Nanobody substitutions against a bacterial AraC family ligand-binding domain

The target was a bacterial protein containing an AraC family ligand-binding domain, and the sequence used may be just one domain of it. The site combined exposed aromatic and polar residues on strands with neighbouring loops. All structures and outcomes here came from structure prediction, and binding was never measured.

Target sequence: MLNEPRFPQGVEVERWKGFIKPHRVGLELKMIAEGLSPFCWSNGPGYRYSPHRHSRTQILYVLEGSITFTLPDSQAEVELRIGDRLLLPANVLHSAVVGSQGVTCLDAER

Starting nanobody: EVQLVESGGGTVQPGGSLRLSCEVSGTNFVINRMGWDRQAPGKQRELVATIFSDGRTDYADSVKGRFAISRDKDKNTVYLEMNNLKPEDTAVYYCDVSYSADEYSPAEESWGQGTQVTVSS

Predicted complex (target, then binder):
Amino acid sequence: MLNEPRFPQGVEVERWKGFIKPHRVGLELKMIAEGLSPFCWSNGPGYRYSPHRHSRTQILYVLEGSITFTLPDSQAEVELRIGDRLLLPANVLHSAVVGSQGVTCLDAER
Amino acid sequence: EVQLVESGGGTVQPGGSLRLSCEVSGTNFVINRMGWDRQAPGKQRELVATIFSDGRTDYADSVKGRFAISRDKDKNTVYLEMNNLKPEDTAVYYCDVSYSADEYSPAEESWGQGTQVTVSS
């Protein structure tokens, strides 16, 4: 019951469990059903996003590739792969590095 | 990077009204949301009102029914109509924006310098 990993600072990860990998329209509709207004962004292998924080909770899904978030205040790392969902609470400092295959994300604020 | 210019603050009596406006300028950006935060002396900054790119709005419970957020999409300007103002509304009000510079960048946030609203009893 308590075997699933827990992430610090209120960060939550839901791993993709679908038999077929997700596609963009399906994830967009899922996010819209959650009351979100998703937008898409992508980048190439090894791209680095500098440390920053957001004033609102972010919900992010990986559509393609992978990305690893680092939480400097706790020194935790959170790798996201295809279909994974990240809940990143407001005001949590984070940076990120795009994986070796690039990344495409659907992203929204709550 | 975008620039935000707030206006419309001032001093009013309880029950009065004010209209804040904030113009967002810059090149090659897409607005994801616009909004207003406020911070009273010695208190934490709090969200007041938000308007998302799809037109959805959200308000803090303390201002529902009294404040109205709206946007002029042609001018990238957001407004906050504040009615029935109370001393508890006294604060510096900050315009905020979430925007995307291009399809390779996640959303970035910017805030204005703030405009003072004082409701004196």

Numbering is sequential along each chain, not by an antibody scheme. Both chains have an Arg56 and a Glu109.

In the starting model, the binder's CDR2 hydrogen-bonded to target Gly35 and Ser37, while CDR3 lay across target Phe39, Trp41 and Tyr49 and reached His54 and Ser55. Binder Arg33 formed a salt bridge with target Glu109 and, with Leu47 and Thr50, lay against target Arg56. Each design was compared with the reference, meaning the best so far, beginning with this one.

1. Leucine in place of Phe52, in the binder's CDR2, was predicted to diminish binding. The phenylalanine had no steady target contact, yet with leucine the nanobody could not be placed confidently. The contacts did not explain this, though the flat ring may have supported the loop's shape. The reference was unchanged.

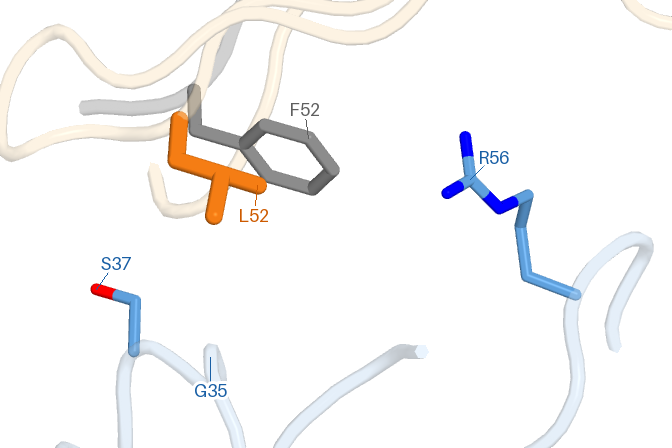
Leucine in place of Phe52 near target Gly35, Ser37 and Arg56, with the old side chain gray, the new one orange and target residues blue. Here and below, any dashes link polar atoms that lie close in one sampled model; the text follows the consensus of the predictions, so the two can differ.

2. With tryptophan in place of Ser53 in CDR2 and histidine in place of Ser105 in CDR3, the design scored above the reference. Ser53 had made no lasting contact, whereas the large indole covered target Ser37 and Pro38, with hydrogen bonds to their backbone. Position 105 went from grazing target Trp41 to hydrogen-bonding with Tyr47, and binder Ser98 gained a bond to target Glu109. Either substitution could have been responsible, and both were carried forward.

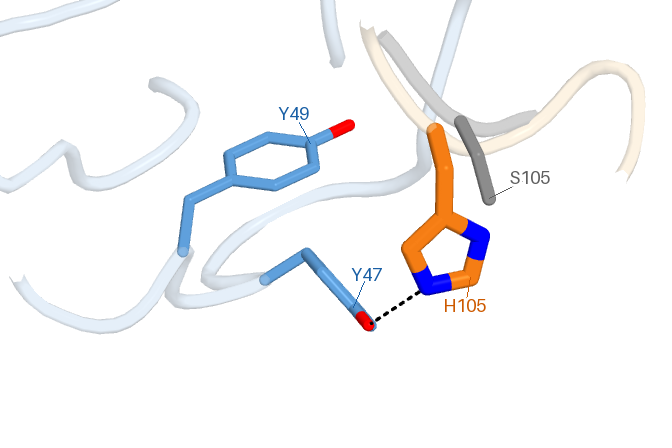
Histidine in place of Ser105, with target Tyr47 and Tyr49.

3. Arginine in place of Ala101, in CDR3, was expected to reduce affinity sharply. The alanine had no consistent contact with the target, and the variant had no reliable binding mode. With no contact to account for the loss, a disturbed CDR3 conformation was only a guess. Ala101 stayed.

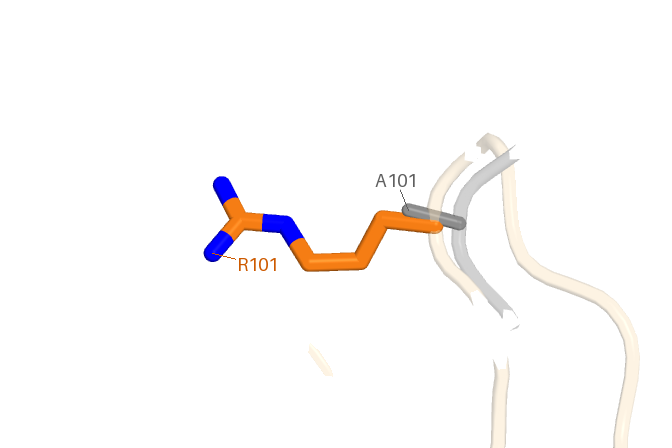
Arginine in place of Ala101, laid onto the earlier pose, with no target residue close enough to draw.

4. Histidine in place of the binder's Arg56, in CDR2, scored below the reference. The arginine had lain along target Gly35 and Leu36, hydrogen-bonding to the Gly35 backbone and to Ser37. The histidine instead met target Arg48, in a different pose. A short ring probably could not match arginine's reach and hydrogen-bond donors, and arginine was retained.

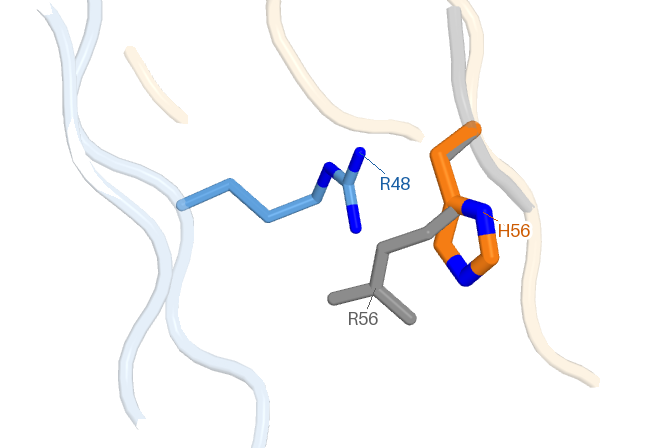
Histidine in place of binder Arg56 beside target Arg48, with the old binder laid onto the new pose.

5. Methionine in place of both Asn32 in CDR1 and Asp54 in CDR2 was predicted to diminish binding greatly. Asn32 had rested against target Phe39, and Asp54 had hydrogen-bonded to Ser37, a role that methionine is poorly suited to. The variant's placement was uncertain and the two effects could not be separated. Neither substitution was kept.

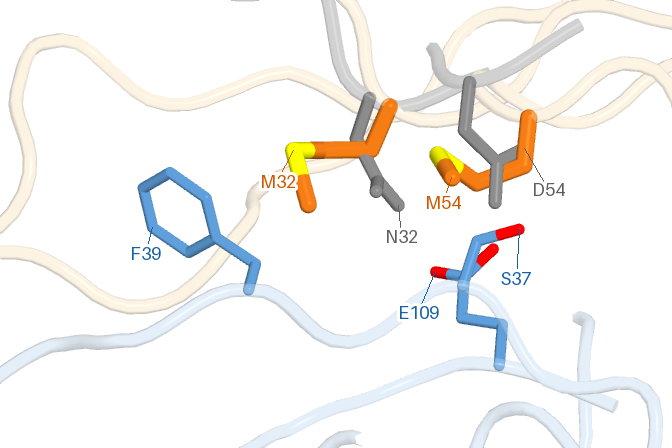
Methionines in place of Asn32 and Asp54, with target Ser37, Phe39 and Glu109.

6. Asparagine in place of Asp54 was expected to reduce affinity. The hydrogen bond to target Ser37 survived, so the contacts alone gave no reason. Since the side chains are nearly the same shape, the charge may have mattered, perhaps because a carboxylate accepts a hydrogen bond more strongly than an amide. The reference stood.

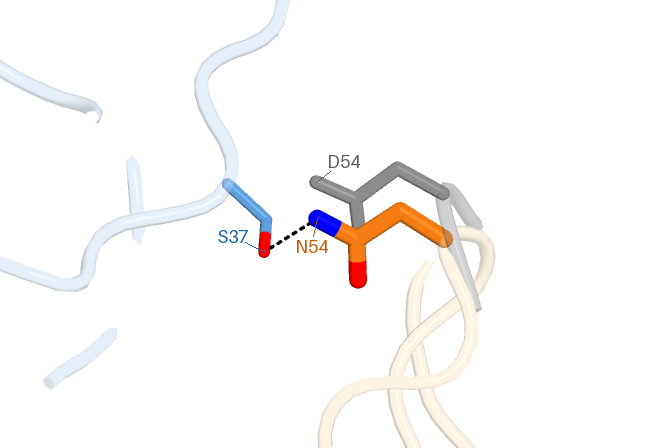
Asparagine in place of Asp54, with target Ser37.

7. Glycine in place of Asp54 scored far below the reference. No side chain remained to bond with target Ser37, and no dependable pose emerged. Together with the milder loss for asparagine, this suggested that the position needed a hydrogen-bond acceptor, preferably a charged one, although glycine may also have loosened the loop. Asp54 remained.

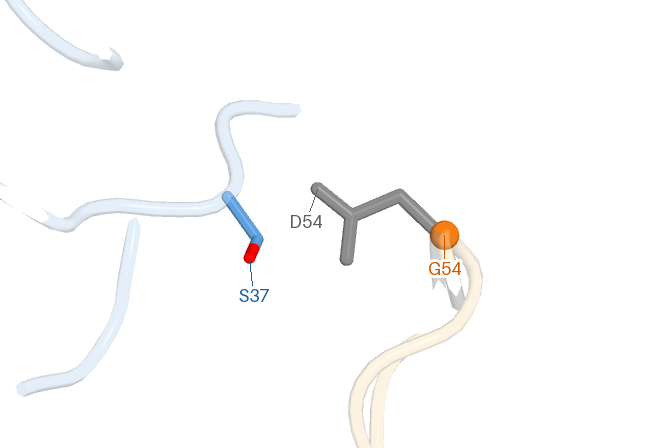
Glycine in place of Asp54, laid onto the earlier pose, with target Ser37.

8. For lysine in place of Pro106, in CDR3, the prediction was diminished binding. Like proline, lysine lay against target Trp41 and Tyr49, and it added hydrogen bonds to His52 and His54. However, the bonds from binder Ser98 to target Glu109, from the Tyr104 backbone to Tyr49, and from His105 to Tyr47 disappeared. Fitting the long side chain may have displaced the rest of CDR3, and it was not adopted.

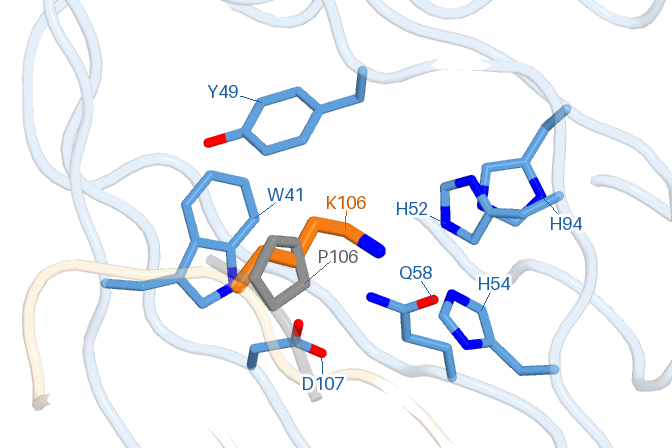
Lysine in place of Pro106, with target residues including Trp41, Tyr49, His52 and His54.

9. Alanine in place of Phe52 scored below the reference. In this background the ring sat against target Ser37, and removing it left the complex poorly defined. As leucine had also fallen short, the position seemed to need an aromatic ring rather than just a nonpolar side chain. The reference kept Phe52.

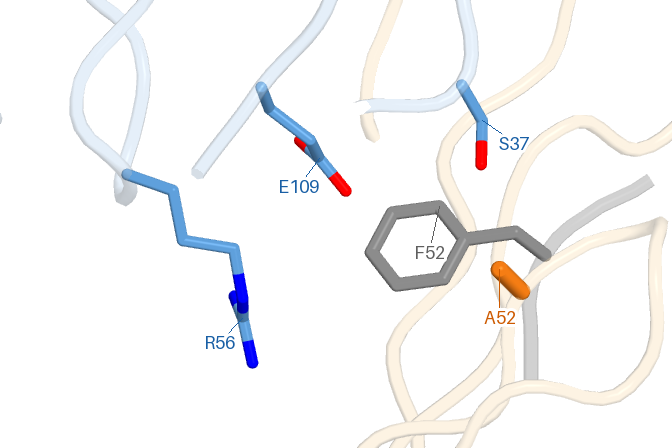
Alanine in place of Phe52, with target Ser37, Arg56 and Glu109.

10. Arginine in place of Asn32, in CDR1, was expected to enhance affinity. Both residues touched target Phe39, and binder Ser98 lost its bond to target Glu109, so no new partner explained the gain. Arginine can lay its long chain and positive, planar tip against an aromatic ring, which may have improved the existing contact. This design became the reference.

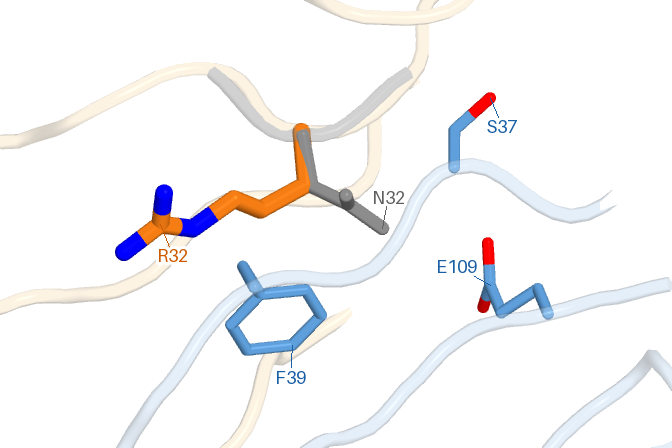
Arginine in place of Asn32, with target Ser37, Phe39 and Glu109.

11. Alanine in place of Pro106 was predicted to boost binding, and was carried forward. It kept the contact with target Trp41 and Tyr49 while the framework engaged further: binder Asp37 formed a salt bridge with target Arg56, the Ala49 backbone bonded to that same residue, and Leu47 reached Ser55. In exchange, binder Arg33 stopped pressing against target Glu109, and backbone bonds involving binder Trp53 with Pro38 and binder Glu103 with Ser42 were lost. A small residue without proline's constraint may have let the nanobody settle in a way that lysine had not.

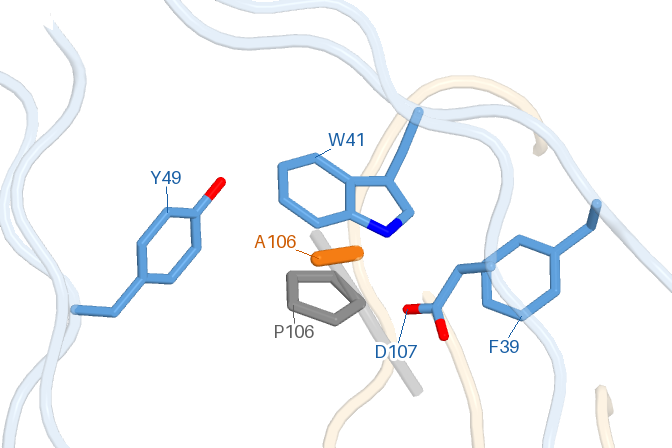
Alanine in place of Pro106, with target Phe39, Trp41, Tyr49 and Asp107.

12. Tyrosine in place of Arg33 in CDR1, together with serine in place of Trp53, scored below the reference. Tyrosine removed a like-charge approach to target Arg56, touched Arg56 and Glu109, and bonded to Ser55, but gave up the salt bridge to target Glu109. Serine lost tryptophan's hold on target Ser37. Binder Arg32 gained a bond to the Ser37 backbone, while Phe52 left Ser37 and met target Arg110. Either substitution might have caused the decline, and both were dropped.

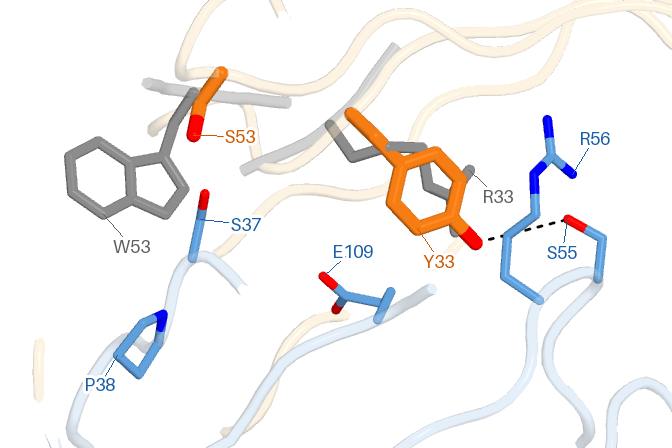
Tyrosine in place of Arg33 and serine in place of Trp53, with target Ser37, Pro38, Ser55, Arg56 and Glu109.

13. Serine in place of His105, restoring the starting residue, was expected to enhance affinity. The histidine no longer bonded to target Tyr47 in the reference, and both residues only brushed Phe39 and Trp41, leaving the gain unexplained by contacts. The result hinted that tryptophan had been the useful half of design 2, though the background had since changed. The serine version became the reference.

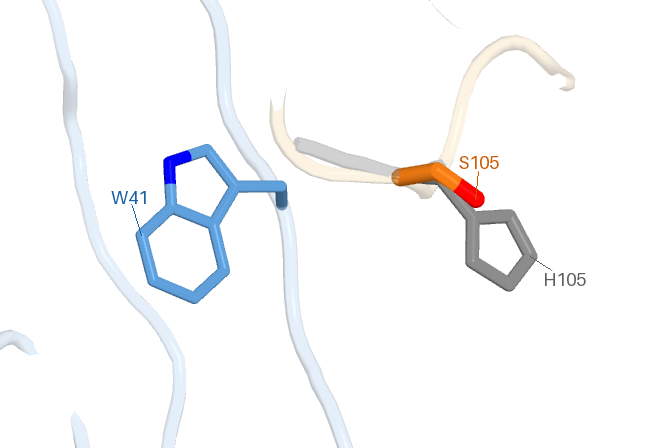
Serine in place of His105, with target Trp41.

14. Tyrosine in place of Arg32 was predicted to diminish binding severely. Arginine had lain against target Phe39, whereas the tyrosine variant could not be positioned with confidence. A second aromatic ring might seem a natural partner, but it was perhaps too broad and rigid for a spot that had accepted asparagine and arginine. Arg32 stayed.

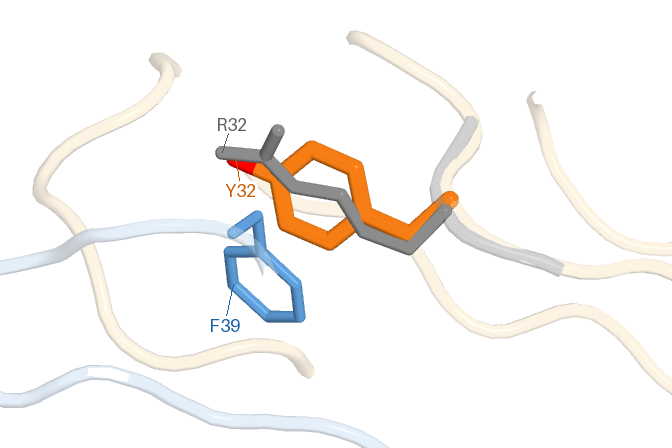
Tyrosine in place of Arg32, laid onto the earlier pose, with target Phe39.

15. A design with glutamine in place of Arg32 and serine in place of Tyr104, in CDR3, scored below the reference. Glutamine still touched target Phe39, serine kept the backbone-to-backbone bond with Ser42, and binder Glu109 gained contact with target His54. The preserved contacts offered no explanation, and the lost charge could not be separated from the lost ring. The reference did not change.

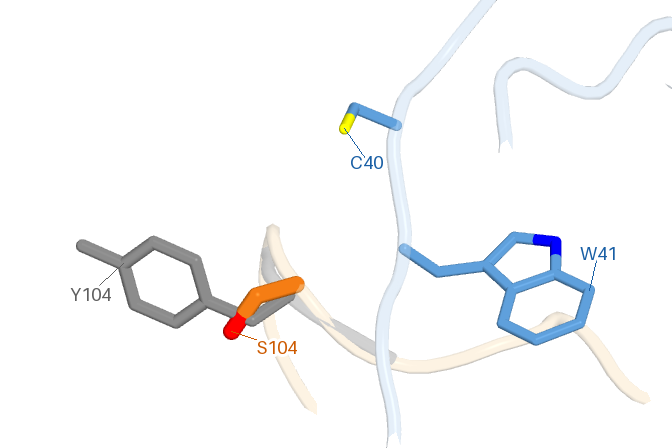
Serine in place of Tyr104, with target Cys40 and Trp41.

16. Threonine in place of Asp54, with arginine in place of the binder's Glu109 in CDR3, was expected to reduce affinity drastically. Asp54 had bonded to target Ser37, and the glutamate to both the side chain and backbone of Ser55. The glutamate also sat near the target's own Glu109, so reversing its charge might have looked attractive, but no credible pose resulted. Given the sensitivity of position 54, the loss could not be pinned on arginine. Both were discarded.

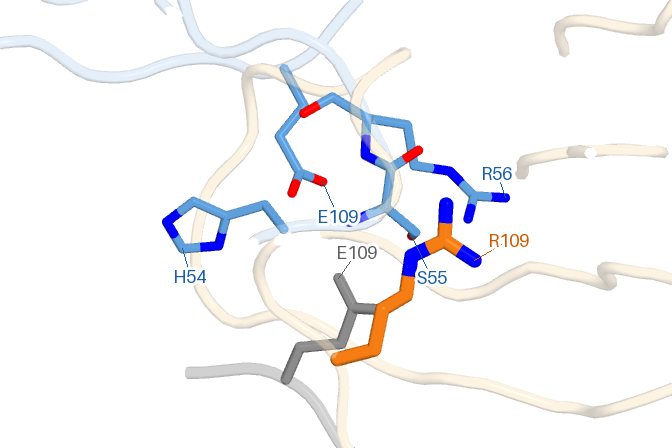
Arginine in place of binder Glu109, laid onto the earlier pose, with target His54, Ser55, Arg56 and Glu109.

17. Leucine in place of the binder's Gly35 in CDR1 and arginine in place of Ser100 in CDR3 scored about level with the reference. Glycine had only skimmed target Arg56, and serine Phe39. Leucine now pressed against target Ser55 and Arg56, while arginine lay on Phe39 and bonded to the Cys40 backbone. Target Arg56 exchanged its salt bridge with binder Asp37 for one with Asp58, and its contact with Arg33 for one with Phe52. Gains and losses may have cancelled, and the reference was retained.

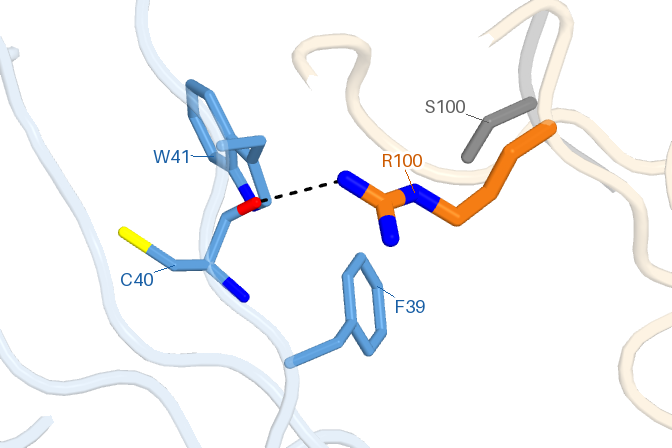
Arginine in place of Ser100, with target Phe39, Cys40 and Trp41.

18. Histidine in place of Phe52, combined with isoleucine in place of Ala106, scored far below the reference. Histidine kept phenylalanine's contact with target Ser37 but not with target Glu109. Isoleucine still met target Trp41 and Tyr49, while binder Thr50 no longer lay against target Arg56. A more polar ring at 52 and extra bulk at 106 were both plausible causes, and neither was carried forward.

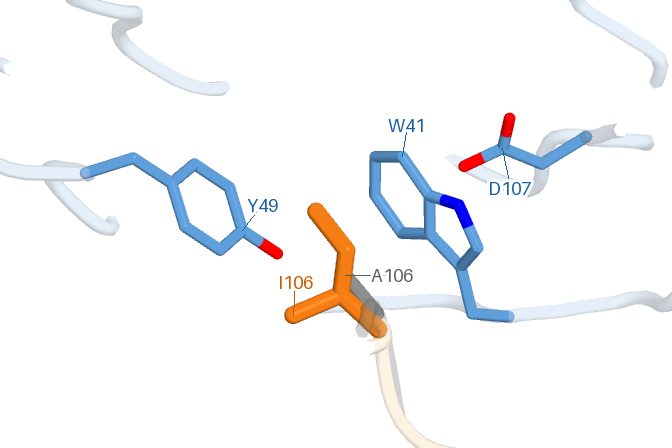
Isoleucine in place of Ala106, with target Trp41, Tyr49 and Asp107.

Design 13 was the best overall. It differed from the start by arginine in place of Asn32, tryptophan in place of Ser53 and alanine in place of Pro106. It scored far above the starting nanobody, and its interface was predicted with confidence.

Final nanobody: EVQLVESGGGTVQPGGSLRLSCEVSGTNFVIRRMGWDRQAPGKQRELVATIFWDGRTDYADSVKGRFAISRDKDKNTVYLEMNNLKPEDTAVYYCDVSYSADEYSAAEESWGQGTQVTVSS

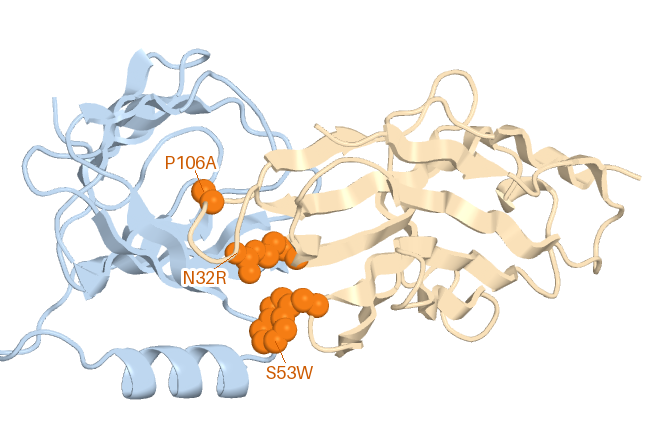
The whole final complex, with the target pale blue, the binder pale orange and the side chains that differ from the start as orange spheres.

At the target's Gly35 to Pro38 loop, the predictions favored a CDR2 that combined aromatic cover with hydrogen bonding: phenylalanine at 52, aspartate at 54 and arginine at 56. Tryptophan at 53 probably helped, though it was never tested alone. Over the target's aromatic residues, they favored arginine at binder position 32 against Phe39 and a small alanine at 106 against Trp41 and Tyr49, with serine preferred to histidine at 105.

The modelled interface also relied on polar partners whose individual contributions were not isolated. Binder Asp37 and Asp96 formed salt bridges with target Arg56, which Leu47, Ala49 and Thr50 also contacted. Binder Arg33 paired with target Glu109, binder Glu109 bonded to target Ser55, and the backbone of binder Tyr104 bonded to that of target Ser42.

The predictions disfavored aliphatic residues at binder position 52, loss of the carboxylate at 54, histidine at 56, tyrosine at 32, arginine at 101 and lysine at 106. They gave no reward for added contacts as such, and favored keeping the existing CDR2 interactions intact.